The target is a DUF4168 domain-containing protein from Idiomarinaceae.

Target sequence: MKRTMIASLMAAMFATAPALAQQSEADQQAAAQAQMEQMANAEITDEHIEKFVVALDEIETINESFVAQLESVESQEEAQQLQIEAQREMVSAVEEAGLSVEEYNTVAYRMQSDPEIRDAVEAEREEQESDS

Starting antibody Fv, with each chain numbered sequentially: VH: QVQLQQSDAELVKPGASVKISCKASGYSISLLKMHWVKQKPEQGLEWIGYILPISGKIKYNEKFKGKATLTADKSSSTAYMQLNSLTSEDSAVYFCKMGAGAYWGQGTTLTVSS VL: DIVMTQSQKFMSTSLGNRVSVTCKASQNVGNRLAWFQQKPGQSPKTLIYSASKRVSGVPDRFTGSGSGTDFTLTINNVQSEDLAEYFCQQNGSVPNTFGGGTKLEIK

Predicted structure:
Amino acid sequence: MKRTMIASLMAAMFATAPALAQQSEADQQAAAQAQMEQMANAEITDEHIEKFVVALDEIETINESFVAQLESVESQEEAQQLQIEAQREMVSAVEEAGLSVEEYNTVAYRMQSDPEIRDAVEAEREEQESDS
Amino acid sequence: QVQLQQSDAELVKPGASVKISCKASGYSISLLKMHWVKQKPEQGLEWIGYILPISGKIKYNEKFKGKATLTADKSSSTAYMQLNSLTSEDSAVYFCKMGAGAYWGQGTTLTVSS
Amino acid sequence: DIVMTQSQKFMSTSLGNRVSVTCKASQNVGNRLAWFQQKPGQSPKTLIYSASKRVSGVPDRFTGSGSGTDFTLTINNVQSEDLAEYFCQQNGSVPNTFGGGTKLEIK
């Protein structure tokens, strides 16, 4: 569930970044590669990880509410509206935690390949859970 | 537009199992419930259950618990229903439908015969 | 289980007429009621969901009304292609349940 939501947020952000109508397919591919390289090389601080965990906890709550609402949905249009609203709430949660969407996506992307980042996120989650 | 394509008709012996597929094209199945419905000749319709692929949540009609197993593969946009321990009472047309049912599959005829 | 009753099993009408198919739930289902049409040898087709919401592409002559326990599908200006069986279904309670159907004949 967390990885599904993280991937969905990243996919939406990646799709919008290269989606300018005037760009060729080659230009769109180059832009996506440049963005991934930027995320692969970005500096991630302890403050980024602390804020990321705050945002992630809210995103999990938003996702649980979104999934519960889907149980009563009858049409594709209703499902799409709920998805748009959930995504809007998730972006707001990221920003309220003190991260840009780009910063959030950078941490999420790096967790896939960087065990030090994964371990730091997990340790922060455990610390924040014990404080609440 | 979304279309649901079900697997071909099956002729099987009592005691066997079958797995009926329902593939969505033109839209991912993840956000809508995929329902399964049984229709016997000259009889009404019976609701078997649904799966909500994004969460994996499943609800069964109690009558079909143990008979039917519902699964979904989001990456291929395909839902499945496995029917176990088949008897002649399981001979029917089985439909998938997505959401309110703007999208129904064409039906899969199952014949259980000795 | 919520029993869905369609008291008329058969209805006969002429082209251009207005007909009403009724459906009664044994318990309150709110607006969680769908109507569908099935022609011989075909898959069902949903006409109405949430009691009164028409599926995209369904002609305006099909309307749904009612809430709670009493529901009606109204077909205005009946056309020859409306020869079919009509079923209601509640989806507010598990198990979802269907009505027994109403066969519409067109003279």

The structures and outcomes described here come from computer modelling and, though plausible, have not been checked by experiment.

## Mutant 1: heavy-chain 52

Swapping heavy-chain leucine 52 to isoleucine ranks worse than the starting design, which remains the running best. This CDR-H2 leucine rests against the target's helical Leu70, and the mutant cannot be placed reliably on the target. The two side chains are equally large and hydrophobic, so shape may matter: isoleucine branches nearer the backbone.

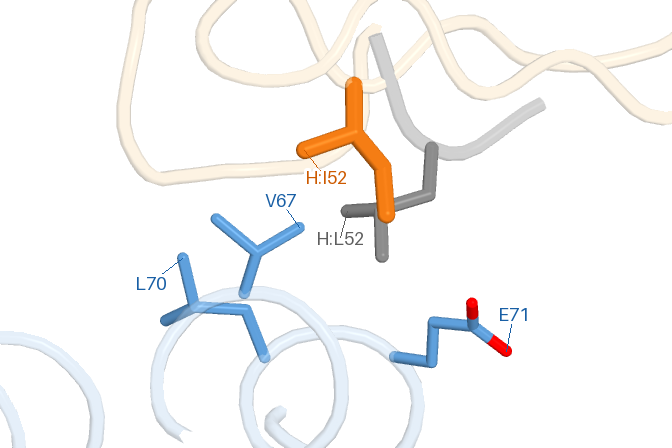
Heavy-chain leucine 52 (gray, old) to isoleucine (orange, new), beside target Val67, Leu70 and Glu71 (blue). Dashes in these pictures mark polar contacts in a single prediction; the description keeps to bonds found in a majority of the models.

## Mutant 2: heavy-chain 99 and light-chain 91

With heavy-chain glycine 99 changed to leucine and light-chain asparagine 91 to lysine, the design ranks far lower. Both positions face Glu74 in a target loop: the CDR-H3 glycine grazes it, and the CDR-L3 asparagine hydrogen-bonds to it. Lysine offers a complementary charge but may be too long to replace that bond. The mutant's pose is uncertain, and neither swap can be blamed individually.

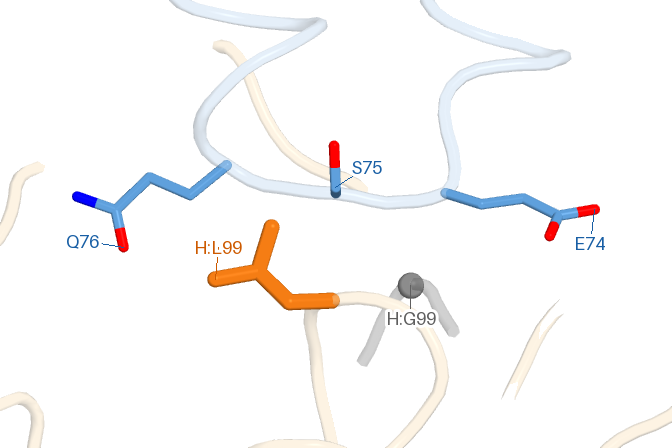
Heavy-chain glycine 99 to leucine, with target Glu74, Ser75 and Gln76.

## Mutant 3: heavy-chain 31 and 99

Heavy-chain leucine 31 to phenylalanine, together with heavy-chain glycine 99 to glutamate, is predicted to be damaging. The CDR-H1 leucine nestles against the target's Phe66, Ala79 and Gln83, where a rigid ring might fit poorly. The new glutamate could also be repelled by the target's Glu74. With no dependable pose, both explanations remain guesses.

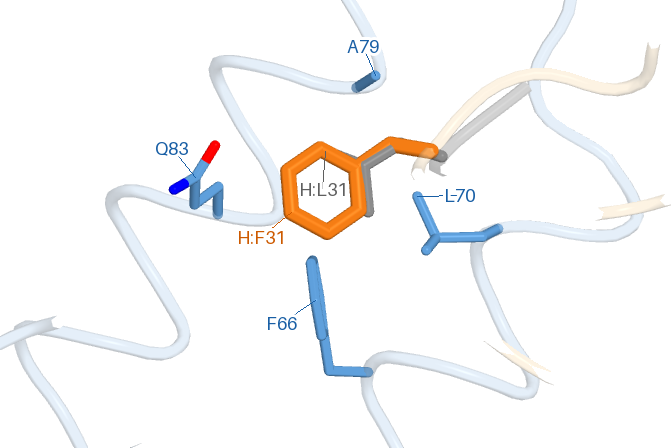
Heavy-chain leucine 31 to phenylalanine, with target Phe66, Leu70, Ala79 and Gln83.

## Mutant 4: heavy-chain 50 and 54

This mutant changes heavy-chain tyrosine 50 to leucine and heavy-chain isoleucine 54 to methionine, and it ranks worse. Both original CDR-H2 residues make only glancing contact, the tyrosine with the target's Glu71 and the isoleucine with its Phe66, Val67 and Leu70. No clear pose emerges, and such light contacts do not explain the decline.

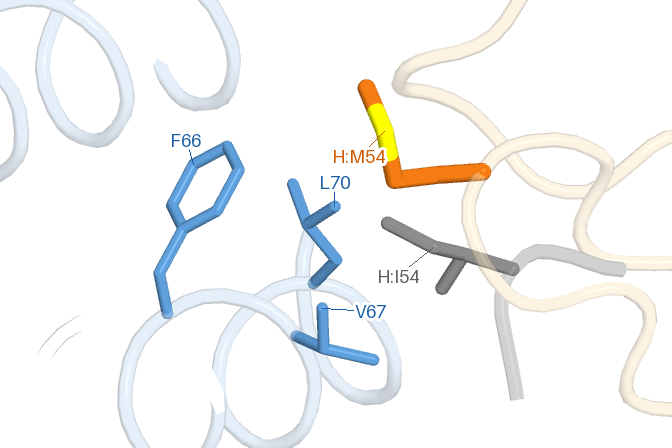
Heavy-chain isoleucine 54 to methionine, with target Phe66, Val67 and Leu70.

## Mutant 5: heavy-chain 27 and 32

Pairing heavy-chain tyrosine 27 to threonine with heavy-chain leucine 32 to histidine gives a lower-ranking design. In CDR-H1, the tyrosine leans on the target's Gln76, while the leucine covers Ser75, Gln76 and Ala79, where the loop enters a helix. The swaps may disturb this shared packing, but the mutant's placement is too doubtful to show how.

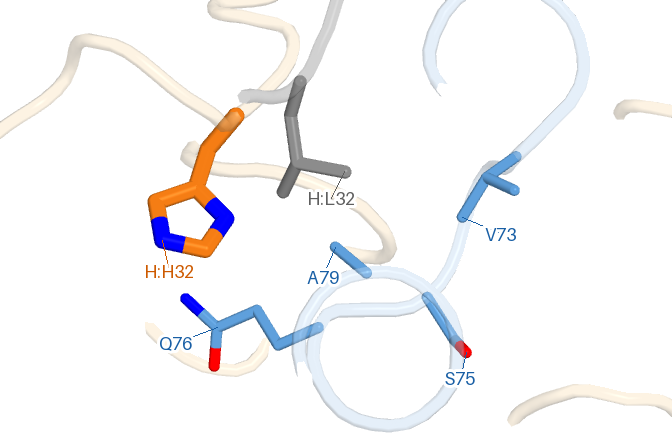
Heavy-chain leucine 32 to histidine, with target Val73, Ser75, Gln76 and Ala79.

## Mutant 6: heavy-chain 32

On its own, heavy-chain leucine 32 to phenylalanine ranks worse. The ring keeps the position hydrophobic, yet the model finds no convincing replacement for the leucine's fit against the target's Ser75, Gln76 and Ala79. Extra hydrophobic bulk alone seems insufficient in these surroundings.

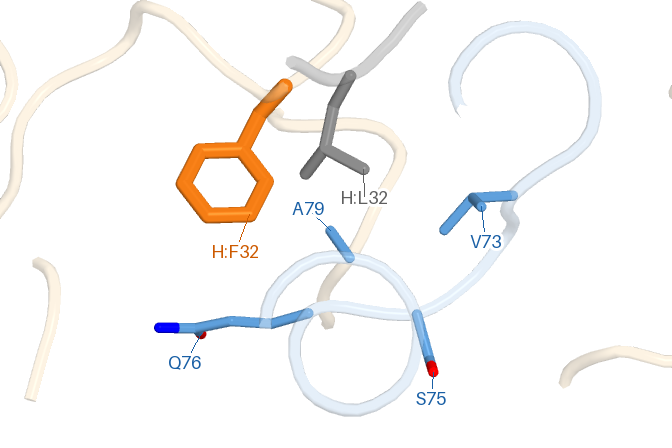
Heavy-chain leucine 32 to phenylalanine, with target Val73, Ser75, Gln76 and Ala79.

## Mutant 7: heavy-chain 32 and light-chain 91

Heavy-chain leucine 32 to serine plus light-chain asparagine 91 to isoleucine is predicted to be severely damaging, and leaves the pose unresolved. Serine offers little surface to the target's Gln76 and Ala79, and an isoleucine side chain cannot hydrogen-bond to its Glu74. Both mutants that replace light-chain Asn91 fall steeply, which suggests that its bond matters, although each carries another swap.

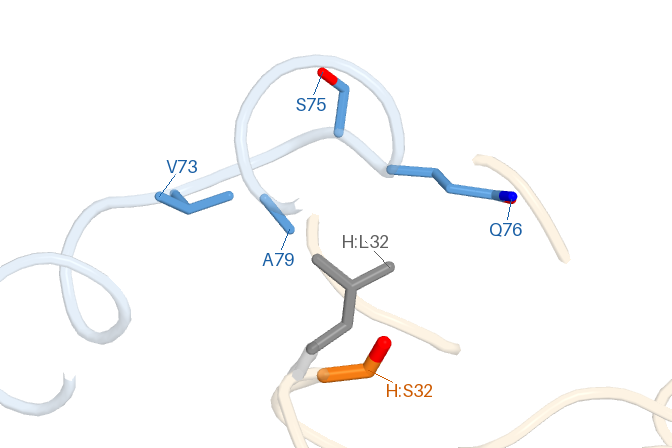
Heavy-chain leucine 32 to serine, overlaid on the earlier design's pose, with target Val73, Ser75, Gln76 and Ala79.

## Mutant 8: light-chain 32

Changing light-chain arginine 32 to leucine lowers the ranking. This CDR-L1 arginine lies against the target's Ser72 and Glu74, hydrogen-bonding to the backbone of the former and forming a salt bridge with the latter. Leucine can supply neither polar interaction, which probably explains why the mutant has no settled pose.

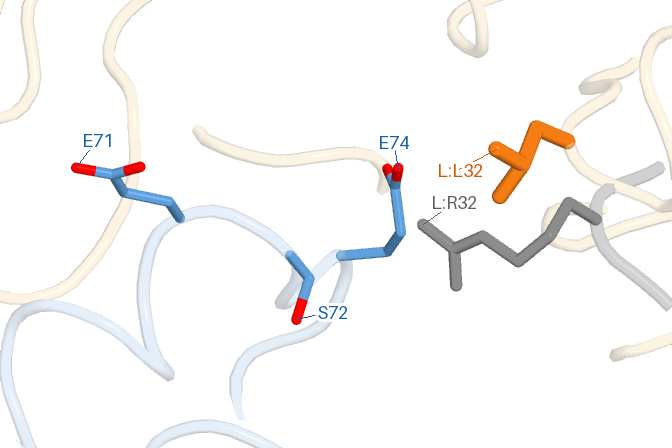
Light-chain arginine 32 to leucine, with target Glu71, Ser72 and Glu74.

## Mutant 9: light-chain 32

Light-chain arginine 32 to asparagine ranks worse as well, again without a trustworthy pose. Asparagine can donate hydrogen bonds, but it is short and neutral. Taken with the leucine result, this suggests that engaging the target's Ser72 and Glu74 takes arginine's reach, its positive charge, or both.

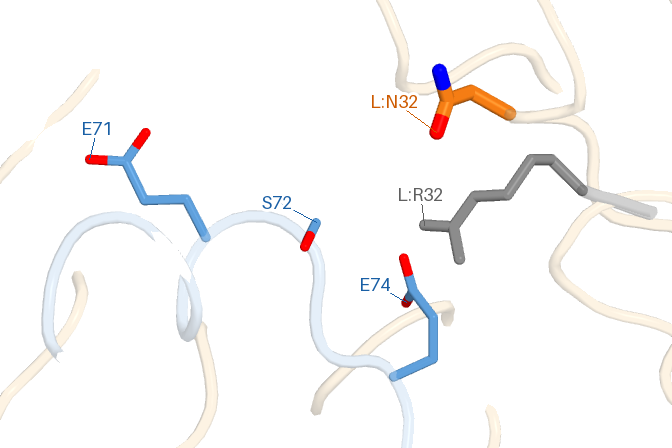
Light-chain arginine 32 to asparagine, with target Glu71, Ser72 and Glu74.

## Mutant 10: heavy-chain 27, 54 and 102

Combining heavy-chain tyrosine 27 to serine, isoleucine 54 to tryptophan and alanine 102 to aspartate ranks higher, and all three swaps enter the running best.

Where the isoleucine only brushed the target, the tryptophan spreads across Ala12, Met13, Phe66 and Leu70 and hydrogen-bonds to Asn63. Its broad ring suits this hydrophobic helical surface, and its ring NH can serve a polar neighbor. The serine trades tyrosine's packing on the target's Gln76 for a hydrogen bond to it. Position 102, in CDR-H3, has no lasting target contact before or after.

Elsewhere, light-chain Ser50 gains a hydrogen bond to the target's Glu74, and heavy-chain Leu32 loses touch with Ser75. The tryptophan is a tempting explanation for the gain, but no mutant tests it alone.

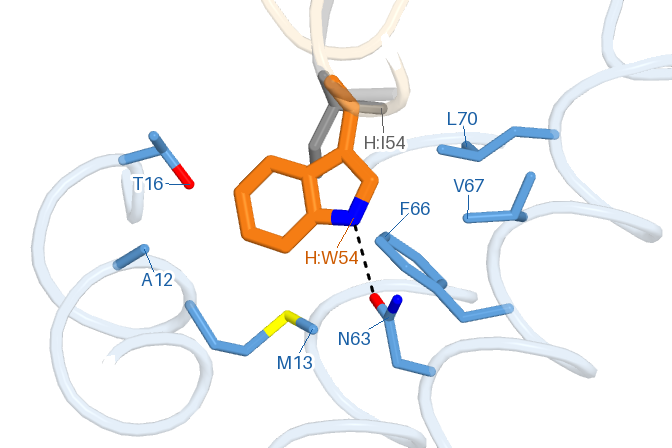
Heavy-chain isoleucine 54 to tryptophan, with the old binder overlaid on the new pose, near target Ala12, Met13, Asn63, Phe66 and Leu70.

## Mutant 11: heavy-chain 31

Heavy-chain leucine 31 to methionine ranks below the new running best and is dropped. The leucine here touches the target's Phe66, Leu70, Ala79 and Gln83, whereas methionine keeps only Ala79 and Gln83. Heavy-chain Trp54 also loses its contact with Ala12 and its bond to Asn63, although heavy-chain Leu32 regains Ser75. Leucine's compact, forked shape seems to hold this hydrophobic cluster together better than a flexible, unbranched chain.

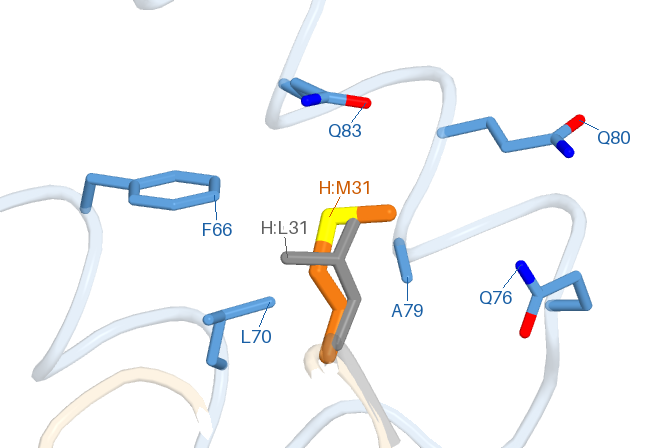
Heavy-chain leucine 31 to methionine, with target Phe66, Leu70, Ala79 and Gln83.

## Mutant 12: heavy-chain 57

The swap of heavy-chain lysine 57 to serine is predicted to be advantageous and joins the running best. The CDR-H2 lysine lay against the target's Glu71 and formed a salt bridge with it. Serine hydrogen-bonds to that glutamate instead, and heavy-chain Tyr50 now does so too. The smaller side chain may let Glu71 settle between the hydroxyl groups, so a salt bridge is not automatically the preferred way to meet a charge.

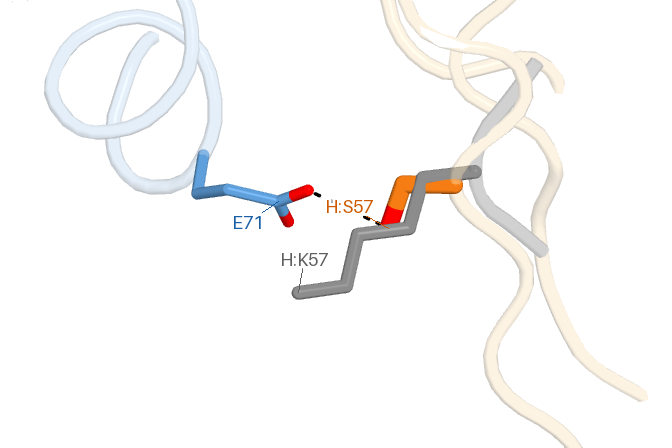
Heavy-chain lysine 57 to serine, with target Glu71.

## Mutant 13: heavy-chain 32 and 99

Heavy-chain leucine 32 to tyrosine, made with heavy-chain glycine 99 to leucine, ranks better, and both swaps are kept. By this stage the leucine at 32 rests only on the target's Gln76, and the tyrosine extends to Ala79 as well. The new leucine at 99 lies along the target's Glu74, Ser75 and Gln76, apparently filling space that glycine left empty. Heavy-chain Met98 and Tyr103 also come to engage Gln76, by packing and a hydrogen bond respectively.

Leucine 99 appeared in mutant 2 as well, so that decline may reflect its lysine partner or the earlier background. Likewise, tyrosine's result differs from phenylalanine's in mutant 6, perhaps through its hydroxyl or its changed neighbors. The credit here belongs to the pair.

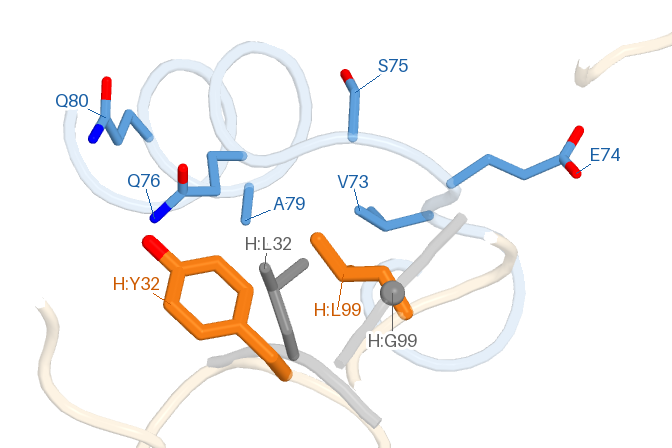
Heavy-chain leucine 32 to tyrosine and glycine 99 to leucine, with target Glu74, Ser75, Gln76 and Ala79.

## Mutant 14: heavy-chain 33 and 103, light-chain 32

A design carrying heavy-chain lysine 33 to tyrosine, heavy-chain tyrosine 103 to histidine and light-chain arginine 32 to histidine ranks far worse and is set aside. All three original residues both pack and hydrogen-bond: the lysine bonds to the backbone of the target's Glu71, the tyrosine to Gln76, and the arginine to the Ser72 backbone. The arginine's salt bridge to Glu74 is also at stake, since histidine is shorter and mostly neutral. Disturbing these anchors together plausibly explains the lack of a credible pose, though their shares are unknown.

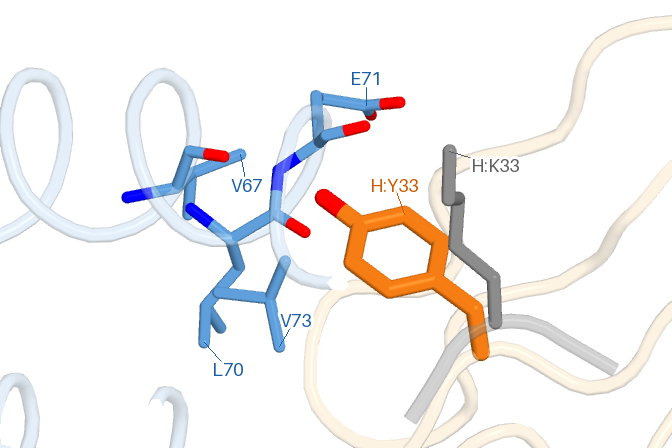
Heavy-chain lysine 33 to tyrosine, overlaid on the earlier design's pose, with target Val67, Leu70, Glu71 and Val73.

## Mutant 15: heavy-chain 100 and light-chain 53

Swapping heavy-chain alanine 100 to tyrosine and light-chain lysine 53 to tyrosine ranks lower, leaving the running best unchanged. In CDR-H3, the new ring touches the target's Glu74, as alanine already did. In CDR-L2, the salt bridge to the target's Glu78 disappears with nothing in its place. Heavy-chain Met98 also loses contact with the target's Gln76, heavy-chain Leu99 with Glu74, and light-chain Tyr49 with Ser75. Crowding at position 100, the missing charge, or both may loosen the fit.

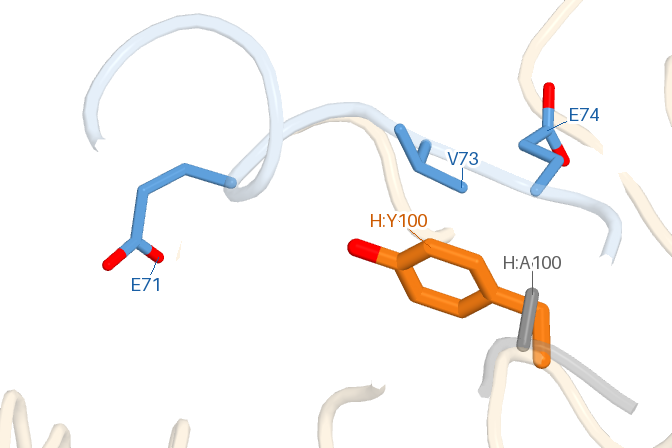
Heavy-chain alanine 100 to tyrosine, with target Glu71, Val73 and Glu74.

## The resulting design

Mutant 13 is the overall best, ranking far above the start with a confidently modelled interface. Its swaps are all heavy-chain: tyrosine 27 to serine, leucine 32 to tyrosine, isoleucine 54 to tryptophan, lysine 57 to serine, glycine 99 to leucine and alanine 102 to aspartate.

Final sequence: VH: QVQLQQSDAELVKPGASVKISCKASGSSISLYKMHWVKQKPEQGLEWIGYILPWSGSIKYNEKFKGKATLTADKSSSTAYMQLNSLTSEDSAVYFCKMLAGDYWGQGTTLTVSS VL: DIVMTQSQKFMSTSLGNRVSVTCKASQNVGNRLAWFQQKPGQSPKTLIYSASKRVSGVPDRFTGSGSGTDFTLTINNVQSEDLAEYFCQQNGSVPNTFGGGTKLEIK

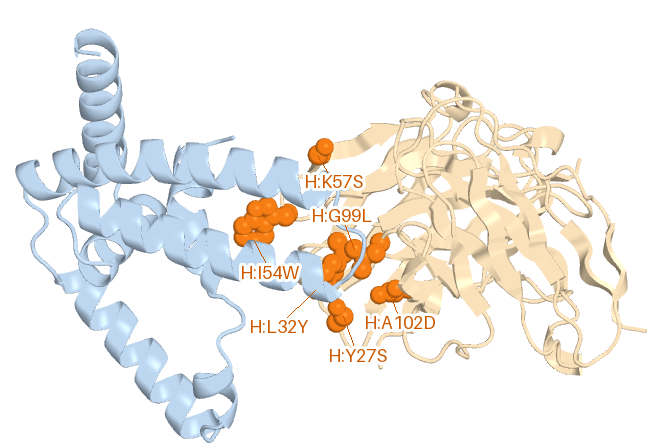
The whole final complex, with the target pale blue, the binder pale orange and the side chains that differ from the start as orange spheres.

## What this target wants

On the target's hydrophobic helical surface around Phe66 and Leu70, the predictions favor leucines at heavy-chain 31 and 52. Beside them, the best design has a broad aromatic, heavy-chain Trp54, reaching the target's Leu9, Ala12 and Met13.

The target's acidic residues call for well-placed polar partners. Glu71 prefers the hydroxyls of heavy-chain Tyr50 and Ser57, with heavy-chain Lys33 holding its backbone. Glu74 is met by light-chain Arg32, Ser50 and Asn91, and Glu78 by light-chain Lys53. Around the target's Gln76, the favored arrangement combines packing from heavy-chain Tyr32, Met98 and Leu99 with hydrogen bonds from heavy-chain Ser27 and Tyr103.

The predictions argue most directly against replacing light-chain Arg32 with shorter, neutral residues or reshaping the leucines at heavy-chain 31 and 52. From combined swaps only, they also discourage replacing light-chain Asn91 or Lys53 or heavy-chain Lys33 or Tyr103, and placing an acid at heavy-chain 99 or a large ring at heavy-chain 100.